# A nanobody against the ribonuclease VapC

The target is VapC, a bacterial RNA-cutting toxin.

Target sequence: MTRYLLDSNELINFARGREPFAIRIRDLLESGEEVGVSPVCVAEFLSNLPPERRSRWVELLLGLTVWPLSFEDGVQAGIYRYEAARSGRPLSTPDTLIAATAHRVNAIVVTENLKDFPMPGVRVMSLAEG

Starting nanobody: QVQLQESGGGLVQAGGSLRLSCAASGRILSHFVFGWFRQAPGTEREFVAAIKWSGDLTYYADSVKGRFTISIDKAKNTVYLQMNSLKPEDTAVYYCAALDVLYGSLPSDYWGQGTQVTVSS

Backbone model:
């Protein structure tokens, strides 16, 4: 069983049925792989949606794995951000938190923006390129 | 496909308790999410609570937090809603629902027939 952590854009792709992302994520779930998100992704996802169907969107998110943030994730995210800035590639706090959680739970970050996840020891993949 | 049947509704005085049951039949998968919704006359159906079939994640509407508890008995394929400290504003038809997350953009919803809960003052 392999763990896949969707970044916020990939979660939106799944929720909106955007292909090829939606079918490829569905295939992972049907094959018994673990697909999930961090609370960072949940917050970003809901912030982009109007409130009239909010409870239904929360129900969808409950169907995925949700890995809670930890103090250790915060420490690791801070280290990722510091090191990236010193090598000339500033990273956002949301992305560094996502990466830190993925590293801690041994999940692959699923993203179409591979360059946003250069952190050491963080595995990444794109669904568009396979 | 999933079929849902609610039971446990009735008349209760304010401050009392009821436990609703939702018996599920058919193929239930780990990615299903079960929920309770309610509808009072002249209002829109509103969310009450939801639970992941694995049982480890729940979510509640603010109006019921601390009073209602959603739970699962996997051996009986049954979802429960324990309702405590009932108020007249909890009076509604309560519906059990299931969502298959695999179809996120076009969710397949399954609904029960509903069970009436009436809270008298």
């Amino acid at each position: 069983m392999t763990r896949y952590l969707l970044d916020s854009n990939e979660l939106i792709n799944f929720a909106r049925g955007r292909e090829p992302f939606a079918i490829r994520i569905r295939d992972l779930l049907e094959s018994g792989e673990e697909v999930g998100v961090s609370p960072v992704c949940v917050a970003e996802f809901l912030s982009n949606l109007p409130p009239e169907r909010r409870s239904r969107w929360v129900e969808l998110l409950l169907g995925l794995t949700v890995w809670p943030l930890s103090f250790e994730d915060g420490v690791q995210a801070g280290i990722y951000r510091y090191e990236a800035a010193r090598s000339g590639r500033p990273l956002s706090t949301p992305d560094t938190l996502i990466a830190a959680t993925a590293h801690r739970v041994n999940a692959i970050v699923v993203t179409e923006n591979l360059k946003d996840f250069p952190m050491p020891g963080v595995r990444v993949m794109s669904l568009a390129e396979g | 496909q999933v079929q849902l049947q609610e039971s446990g509704g009735g008349l209760v005085q304010a401050g009392g308790s009821l436990r609703l049951s939702c018996a599920a039949s058919g193929r239930i998968l780990s990615h299903f999410v079960f929920g309770w919704f309610r509808q009072a006359p002249g209002t829109e159906r509103e969310f009450v609570a939801a639970i992941k079939w694995s049982g480890d994640l729940t979510y509640y509407a603010d109006s019921v937090k601390g009073r209602f508890t959603i739970s699962i008995d996997k051996a009986k394929n049954t979802v429960y809603l324990q309702m405590n400290s009932l108020k007249p504003e909890d009076t509604a038809v309560y519906y059990c629902a299931a969502l298959d997350v695999l179809y996120g953009s076009l969710p397949s919803d399954y609904w029960g027939q509903g069970t009436q809960v009436t809270v008298s003052s």

The site is mostly helical, taking in the target's Phe14, Ala15, Arg26, Leu29, Glu30 and much of Arg54 through Gly63, plus the loop residues Leu64 and Val66. Numbering runs sequentially along each chain and follows no antibody scheme.

All structures and effects of sequence changes here are computed, not measured. Every change is in the binder, and each mutant is made from and compared with the parent, the best design up to then.

## CDR2 and the CDR3 backbone

Would K52I alter binding, given that Lys52 rests against target Leu62 and hydrogen-bonds to the backbone of target Leu64?

Yes, predicted binding is far weaker, with no reliable placement on the target. Isoleucine is branched and nonpolar, so it may fit poorly beside exposed backbone.

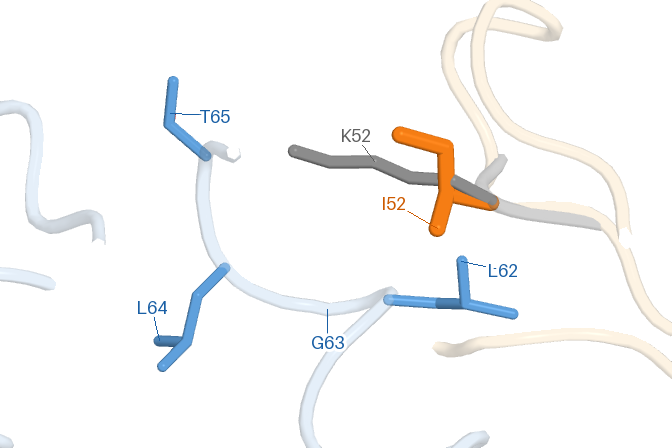
K52I overlaid on the parent's pose near target Leu62 and Leu64, with the old side chain gray, the new one orange and target residues blue. Here and below, any dashes link polar atoms that lie close in one sampled model; the text goes by what most predictions agree on, which may be fewer bonds.

Does S105G enhance affinity, reduce it or neither? Ser105 touches target Arg16 and makes a backbone-to-backbone hydrogen bond with target Ala15.

It enhances predicted affinity and becomes the parent. Gly105 gives up the Arg16 contact but keeps the hydrogen bond, which its flexibility may let the loop make with less strain.

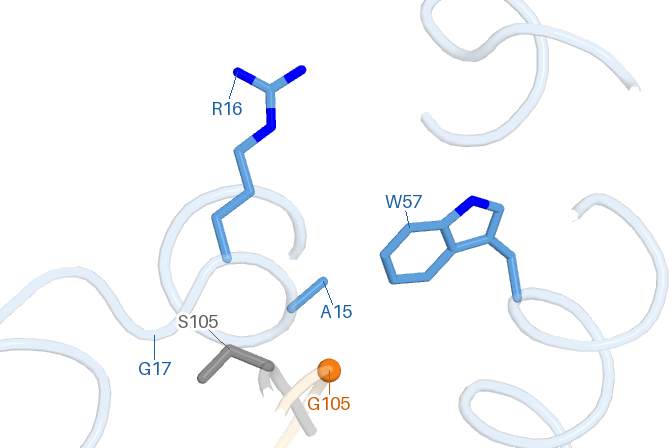
S105G beside target Ala15 and Arg16.

What does L57V/Y59S/G104T do to the complex? Leu57 lies against target Leu62 and Val66, Tyr59 covers target Val58, and Gly104 grazes target Phe14, Ala15 and Leu60.

It weakens the modelled complex greatly, leaving the pose uncertain. Shortening both CDR2 side chains could uncover a hydrophobic patch, though no change is isolated here.

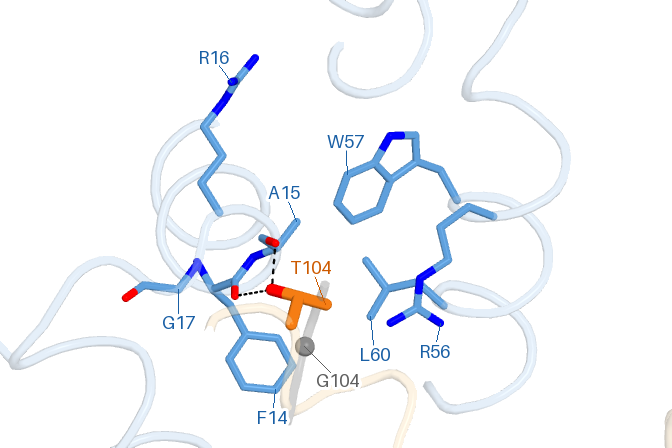
G104T near target Phe14, Ala15 and Leu60.

Is L57I worth making, where leucine spans target Leu62 and Val66?

Probably not, as binding is predicted to fall sharply. Ile57 keeps Leu62 but loses Val66. The two side chains are isomers, so shape seems decisive: isoleucine branches nearer the backbone and apparently cannot reach both partners.

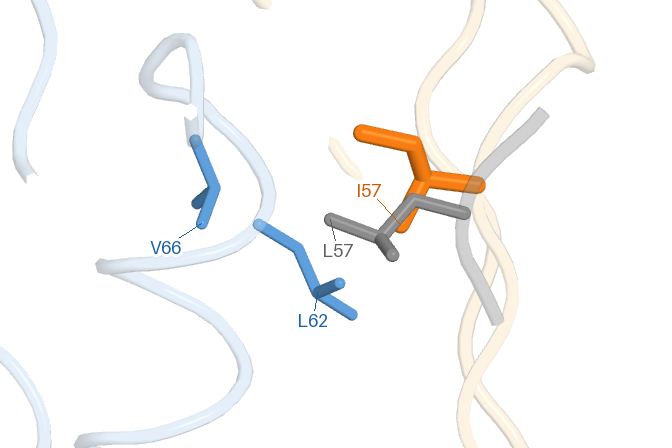
L57I with target Leu62 and Val66.

## Around the target's Glu59

Is the interaction likely to be reinforced by H31T/I51K/L99W? His31 brushes target Gly63, Ile51 brushes target Leu62, and Leu99 sits against target Glu59.

No, it is predicted to be badly undermined, and no dependable pose emerges. Tryptophan may crowd the target helix, or lysine may disturb a position that usually faces the nanobody's core.

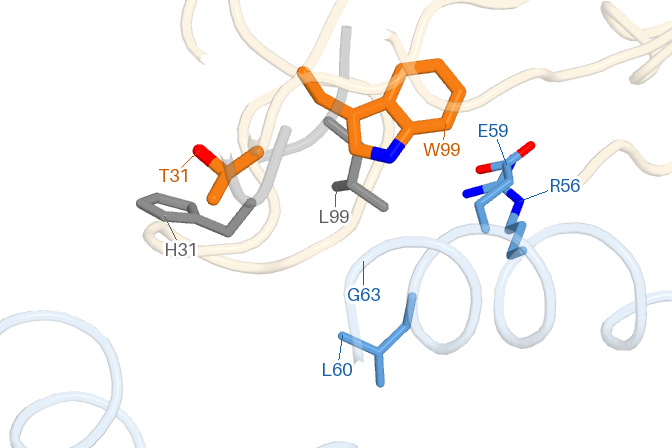
L99W and H31T near target Glu59 and Gly63.

Would V33D/L99Y/G105Y bind any differently? Val33 contacts target Glu59 and Leu62, Leu99 also meets Glu59, and Gly105 bonds to the backbone of target Ala15.

Yes, far more weakly in the prediction, with no clear binding position. Aspartate would put negative charge beside Glu59, and either tyrosine could be too bulky.

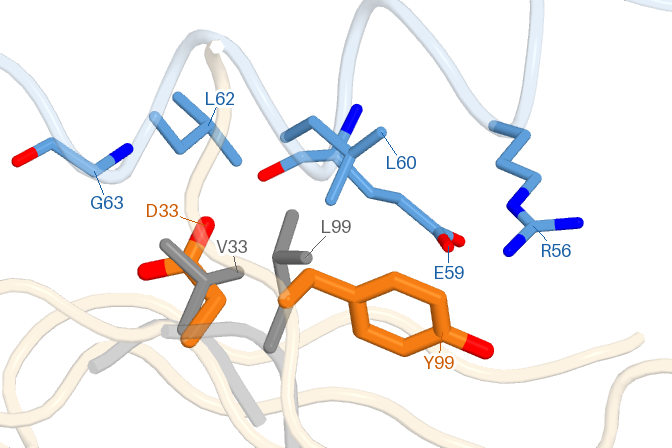
V33D and L99Y near target Glu59 and Leu62.

Is L99D/G105S/S108A favorable, unfavorable or neutral for affinity? Leu99 touches target Glu59, Gly105 pairs with target Ala15, and Ser108 has no lasting contact.

It is predicted to be strongly unfavorable, and the pose is unresolved. Restoring Ser105 undoes the earlier gain, but the starting design binds in the model with that serine, so repulsion between Asp99 and Glu59 is a plausible further cost.

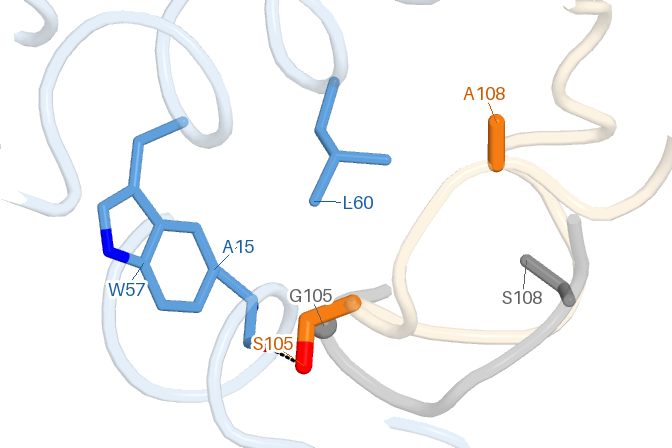
G105S and S108A, with target Ala15, Trp57 and Leu60.

## CDR3 and its neighbors

What does H31V/V101I/L102Q do to the strength of the complex? His31 skims target Gly63, Val101 rests on target Leu60 and Gly63, and Leu102 lies across target Arg26, Leu29 and Glu30.

It weakens the predicted complex. Ile101 keeps the same partners and Val31 makes only glancing contact, while Gln102 just grazes leucine's former partners and target Phe14. Looser packing at 102 may contribute.

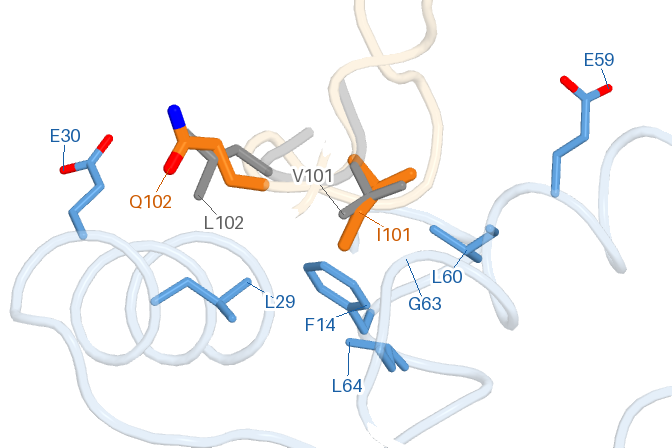
V101I and L102Q near target Leu29, Glu30, Leu60 and Gly63.

Is K52N/L99K/L102A worth trying? Lys52 engages target Leu62 and the Leu64 backbone, Leu99 meets target Glu59, and Leu102 covers target Arg26, Leu29 and Glu30.

Probably, yes: a large gain in binding is predicted, and this becomes the parent. Asn52 nestles against Leu62 and hydrogen-bonds to its backbone, and Ala102 retains Arg26 and Leu29. Binder His31 now reaches target Leu29, and binder Val101 reaches target Leu64.

Shorter side chains may let the loops settle closer, though no single change can be credited. The gain comes despite like charges meeting: binder Lys99 lies near target Arg56, and binder Asp100 near target Glu30.

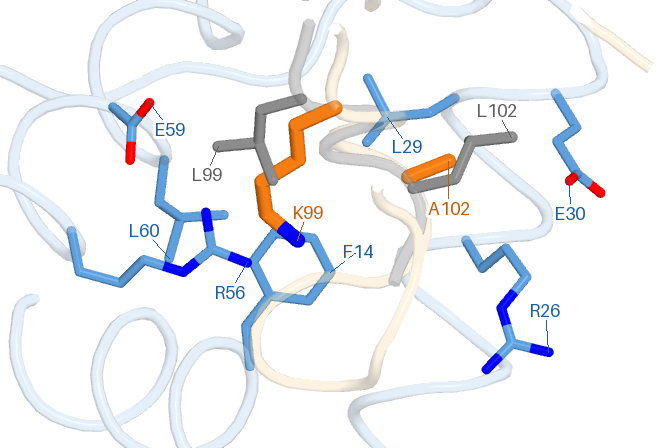
L102A and L99K, with target Arg26, Leu29, Arg56 and Glu59.

Is G104T likely to reinforce the interaction, when Gly104 only skims target Phe14 and Leu60?

No, predicted binding stays about the same, and the parent is kept. Thr104 hydrogen-bonds to the Phe14 backbone and fits against target Phe14, Ala15 and Leu60, while binder Ala102 and Tyr103 gain hydrogen bonds to target Arg26 and Glu30. However, binder Gly105 loses its bond to Ala15, and binder Val101 and Leu106 lose target Leu64 and Gly17. Gains and losses seem to cancel.

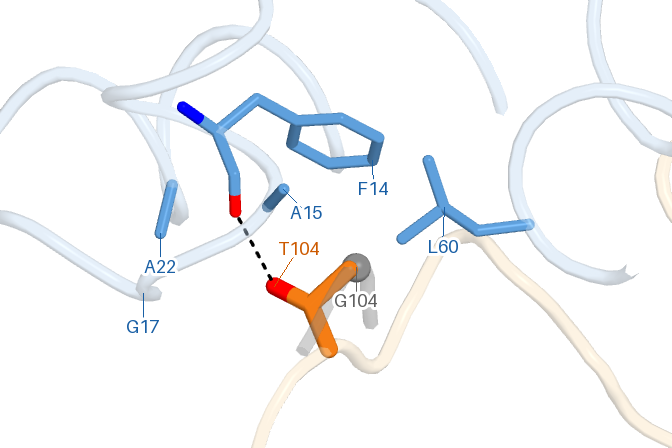
G104T beside target Phe14, Ala15 and Leu60.

Would F32Y/K99I/A102S change how the binder holds on? Phe32 has no regular target contact, Lys99 is near target Arg56, and Ala102 touches target Arg26 and Leu29.

Yes, it is expected to bind more weakly. Tyr32 stays off the target, Ile99 meets target Glu59, and Ser102 keeps alanine's partners. Binder His31 and Val101 lose target Leu29 and Leu64, suggesting a loop shift that outweighs any relief from like charges.

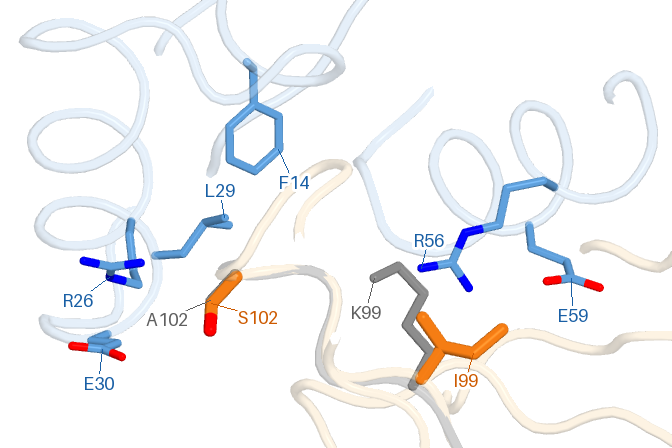
A102S and K99I near target Arg26, Leu29 and Glu59.

Does K99I/A102S/D109Y raise affinity, lower it or neither? Lys99 and Ala102 sit as just described, and Asp109 forms a salt bridge with target Arg56.

It is predicted to be neutral, so the parent stays. Ile99 and Tyr109 both lie against target Glu59, and the tyrosine hydrogen-bonds to it. Ser102 touches the target only lightly, and binder Asn52 loses its hydrogen bond. Comparison with the previous mutant suggests that F32Y is harmful, D109Y is helpful, or both.

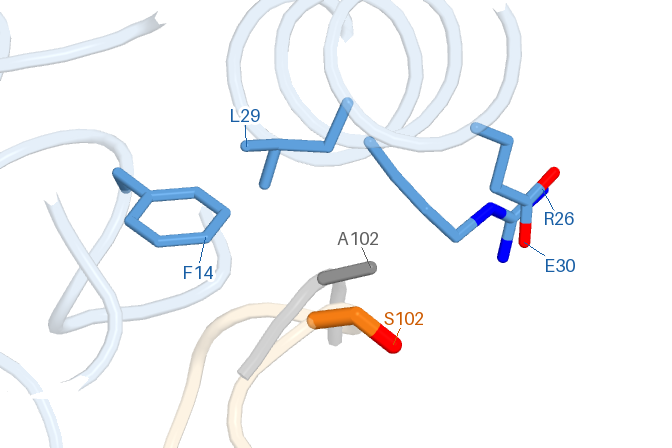
A102S near target Phe14, Arg26, Leu29 and Glu30.

## Along the target's Ser55 to Leu62

What does Y59E do to the complex, with binder Tyr59 lying over target Val58?

It weakens predicted binding severely, and no trustworthy pose remains. Glutamate probably covers valine poorly compared with an aromatic ring, and it brings negative charge toward target Glu59.

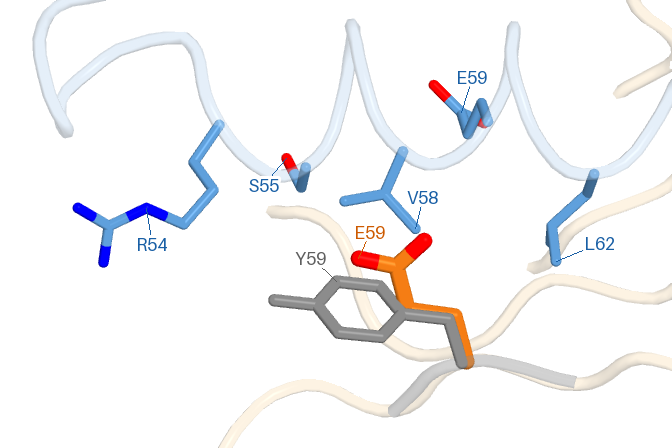
Y59E overlaid on the parent's pose near target Val58 and Glu59.

Is there anything to gain from L29Y/W53R/D109Y? Binder Leu29 and Trp53 make no steady contact, while Asp109 pairs with target Arg56.

Probably, yes: binding is predicted to improve, and this mutant becomes the parent. Tyr109 trades the salt bridge for packing and a hydrogen bond with target Glu59. Binder Lys99 no longer lies close to Arg56, although binder Asn52 loses its hydrogen bond. Tyr109 is the likeliest contributor, but Tyr29 and Arg53, still off the target, could act through loop shape.

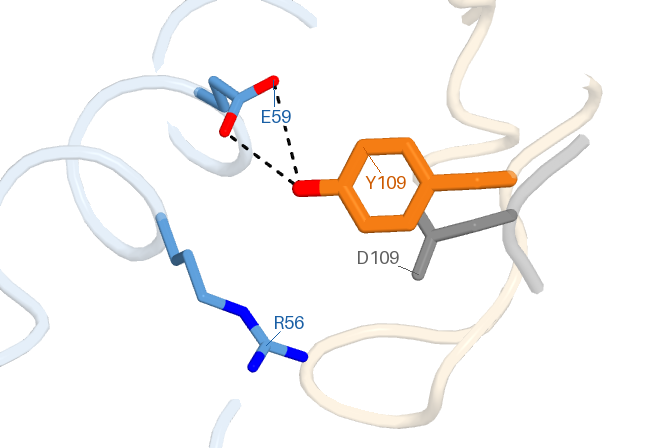
D109Y with target Arg56 and Glu59.

Is V33I/L57Y/Y103H likely to strengthen the interaction? Val33 touches target Leu62, Leu57 spans target Leu62 and Val66, and Tyr103 leans on target Arg26.

No, it is predicted to undermine it. Ile33 adds contact with target Glu59 and His103 hydrogen-bonds to Arg26, but Tyr57 merely brushes leucine's partners and binder Val101 loses target Leu64. The lost hydrophobic fit probably outweighs the additions.

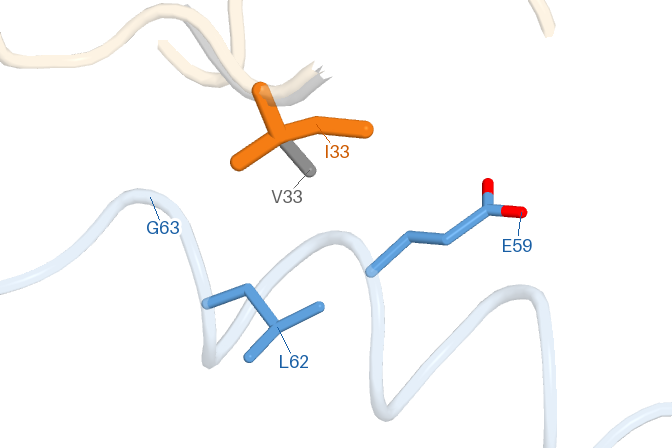
V33I beside target Glu59 and Leu62.

Would A50V/I51L/A102G make a difference? Ala50 grazes target Glu59 and Leu62, Ile51 grazes Leu62, and Ala102 rests on target Arg26 and Leu29.

Yes, predicted binding is weaker. Val50 presses on Glu59 and Leu62, Leu51 stays marginal, and Gly102 hardly reaches the target. Binder Phe47 and Val101 lose target Glu59 and Leu64. Valine may nudge the helix away, or alanine's methyl group may be missed.

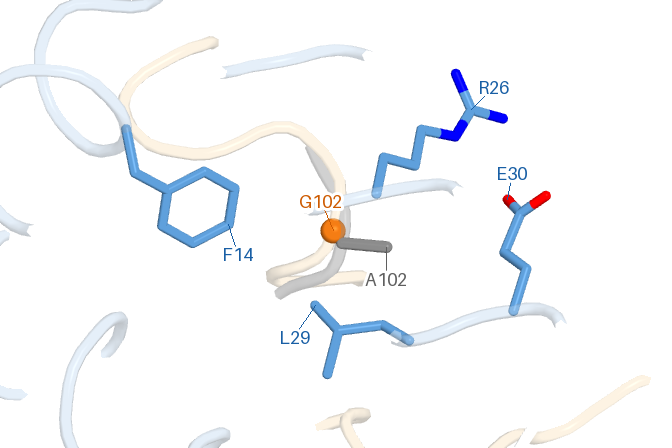
A102G near target Arg26 and Leu29.

Is Y59M/Y103H/G104F good, bad or neutral for affinity? Tyr59 covers target Ser55 and Val58, Tyr103 meets target Arg26, and Gly104 skims target Phe14, Ala15 and Leu60.

It reduces predicted affinity greatly. Met59 spreads onto target Glu59 and Leu62, His103 hydrogen-bonds to target Glu30, and Phe104 wedges among target Ala15, Arg56, Trp57 and Leu60. Meanwhile binder Phe47 loses target Ser55 and Glu59, and binder Val101 loses target Leu64. The bulky new ring may pry the binder out of position.

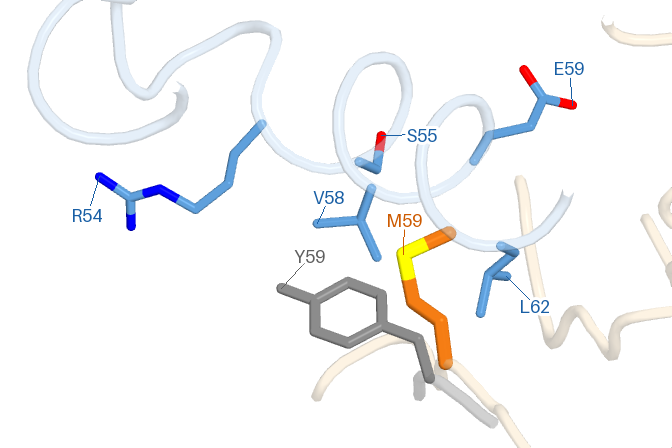
Y59M near target Ser55, Val58, Glu59 and Leu62.

## The whole interface

The best design carries L29Y/K52N/W53R/L99K/L102A/S105G/D109Y. It has a confidently modelled interface and is predicted to bind far better than the start.

Final nanobody: QVQLQESGGGLVQAGGSLRLSCAASGRIYSHFVFGWFRQAPGTEREFVAAINRSGDLTYYADSVKGRFTISIDKAKNTVYLQMNSLKPEDTAVYYCAAKDVAYGGLPSYYWGQGTQVTVSS

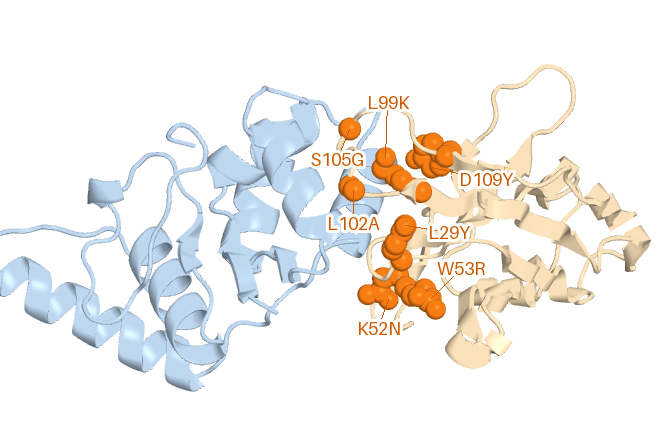
The final complex, with the target pale blue, the binder pale orange and side chains that differ from the start as orange spheres.

The predictions favor hydrophobic cover of the target's Val58, Leu62 and Val66, supplied by binder Tyr59, Leu57 and Val33, with a polar residue such as asparagine at binder position 52. Binder Val101 works best when it reaches target Leu64 as well as Leu60 and Gly63. Target Glu59 is well served by the framework's Phe47 and the hydrogen-bonding Tyr109.

In CDR3, they favor alanine at 102 against target Arg26 and Leu29, tyrosine at 103, and glycine at 105 for backbone pairing with target Ala15. Position 104 tolerates threonine without benefit, and 99 accommodates lysine. Support for most of these choices comes from combined changes.

The clearest things to avoid in the binder are isoleucine at 52 or 57 and glutamate at 59. Less certainly, the predictions disfavor acidic residues at 33 or 99, large rings at 99, 104 or 105, and new contacts that displace the existing hydrophobic fit.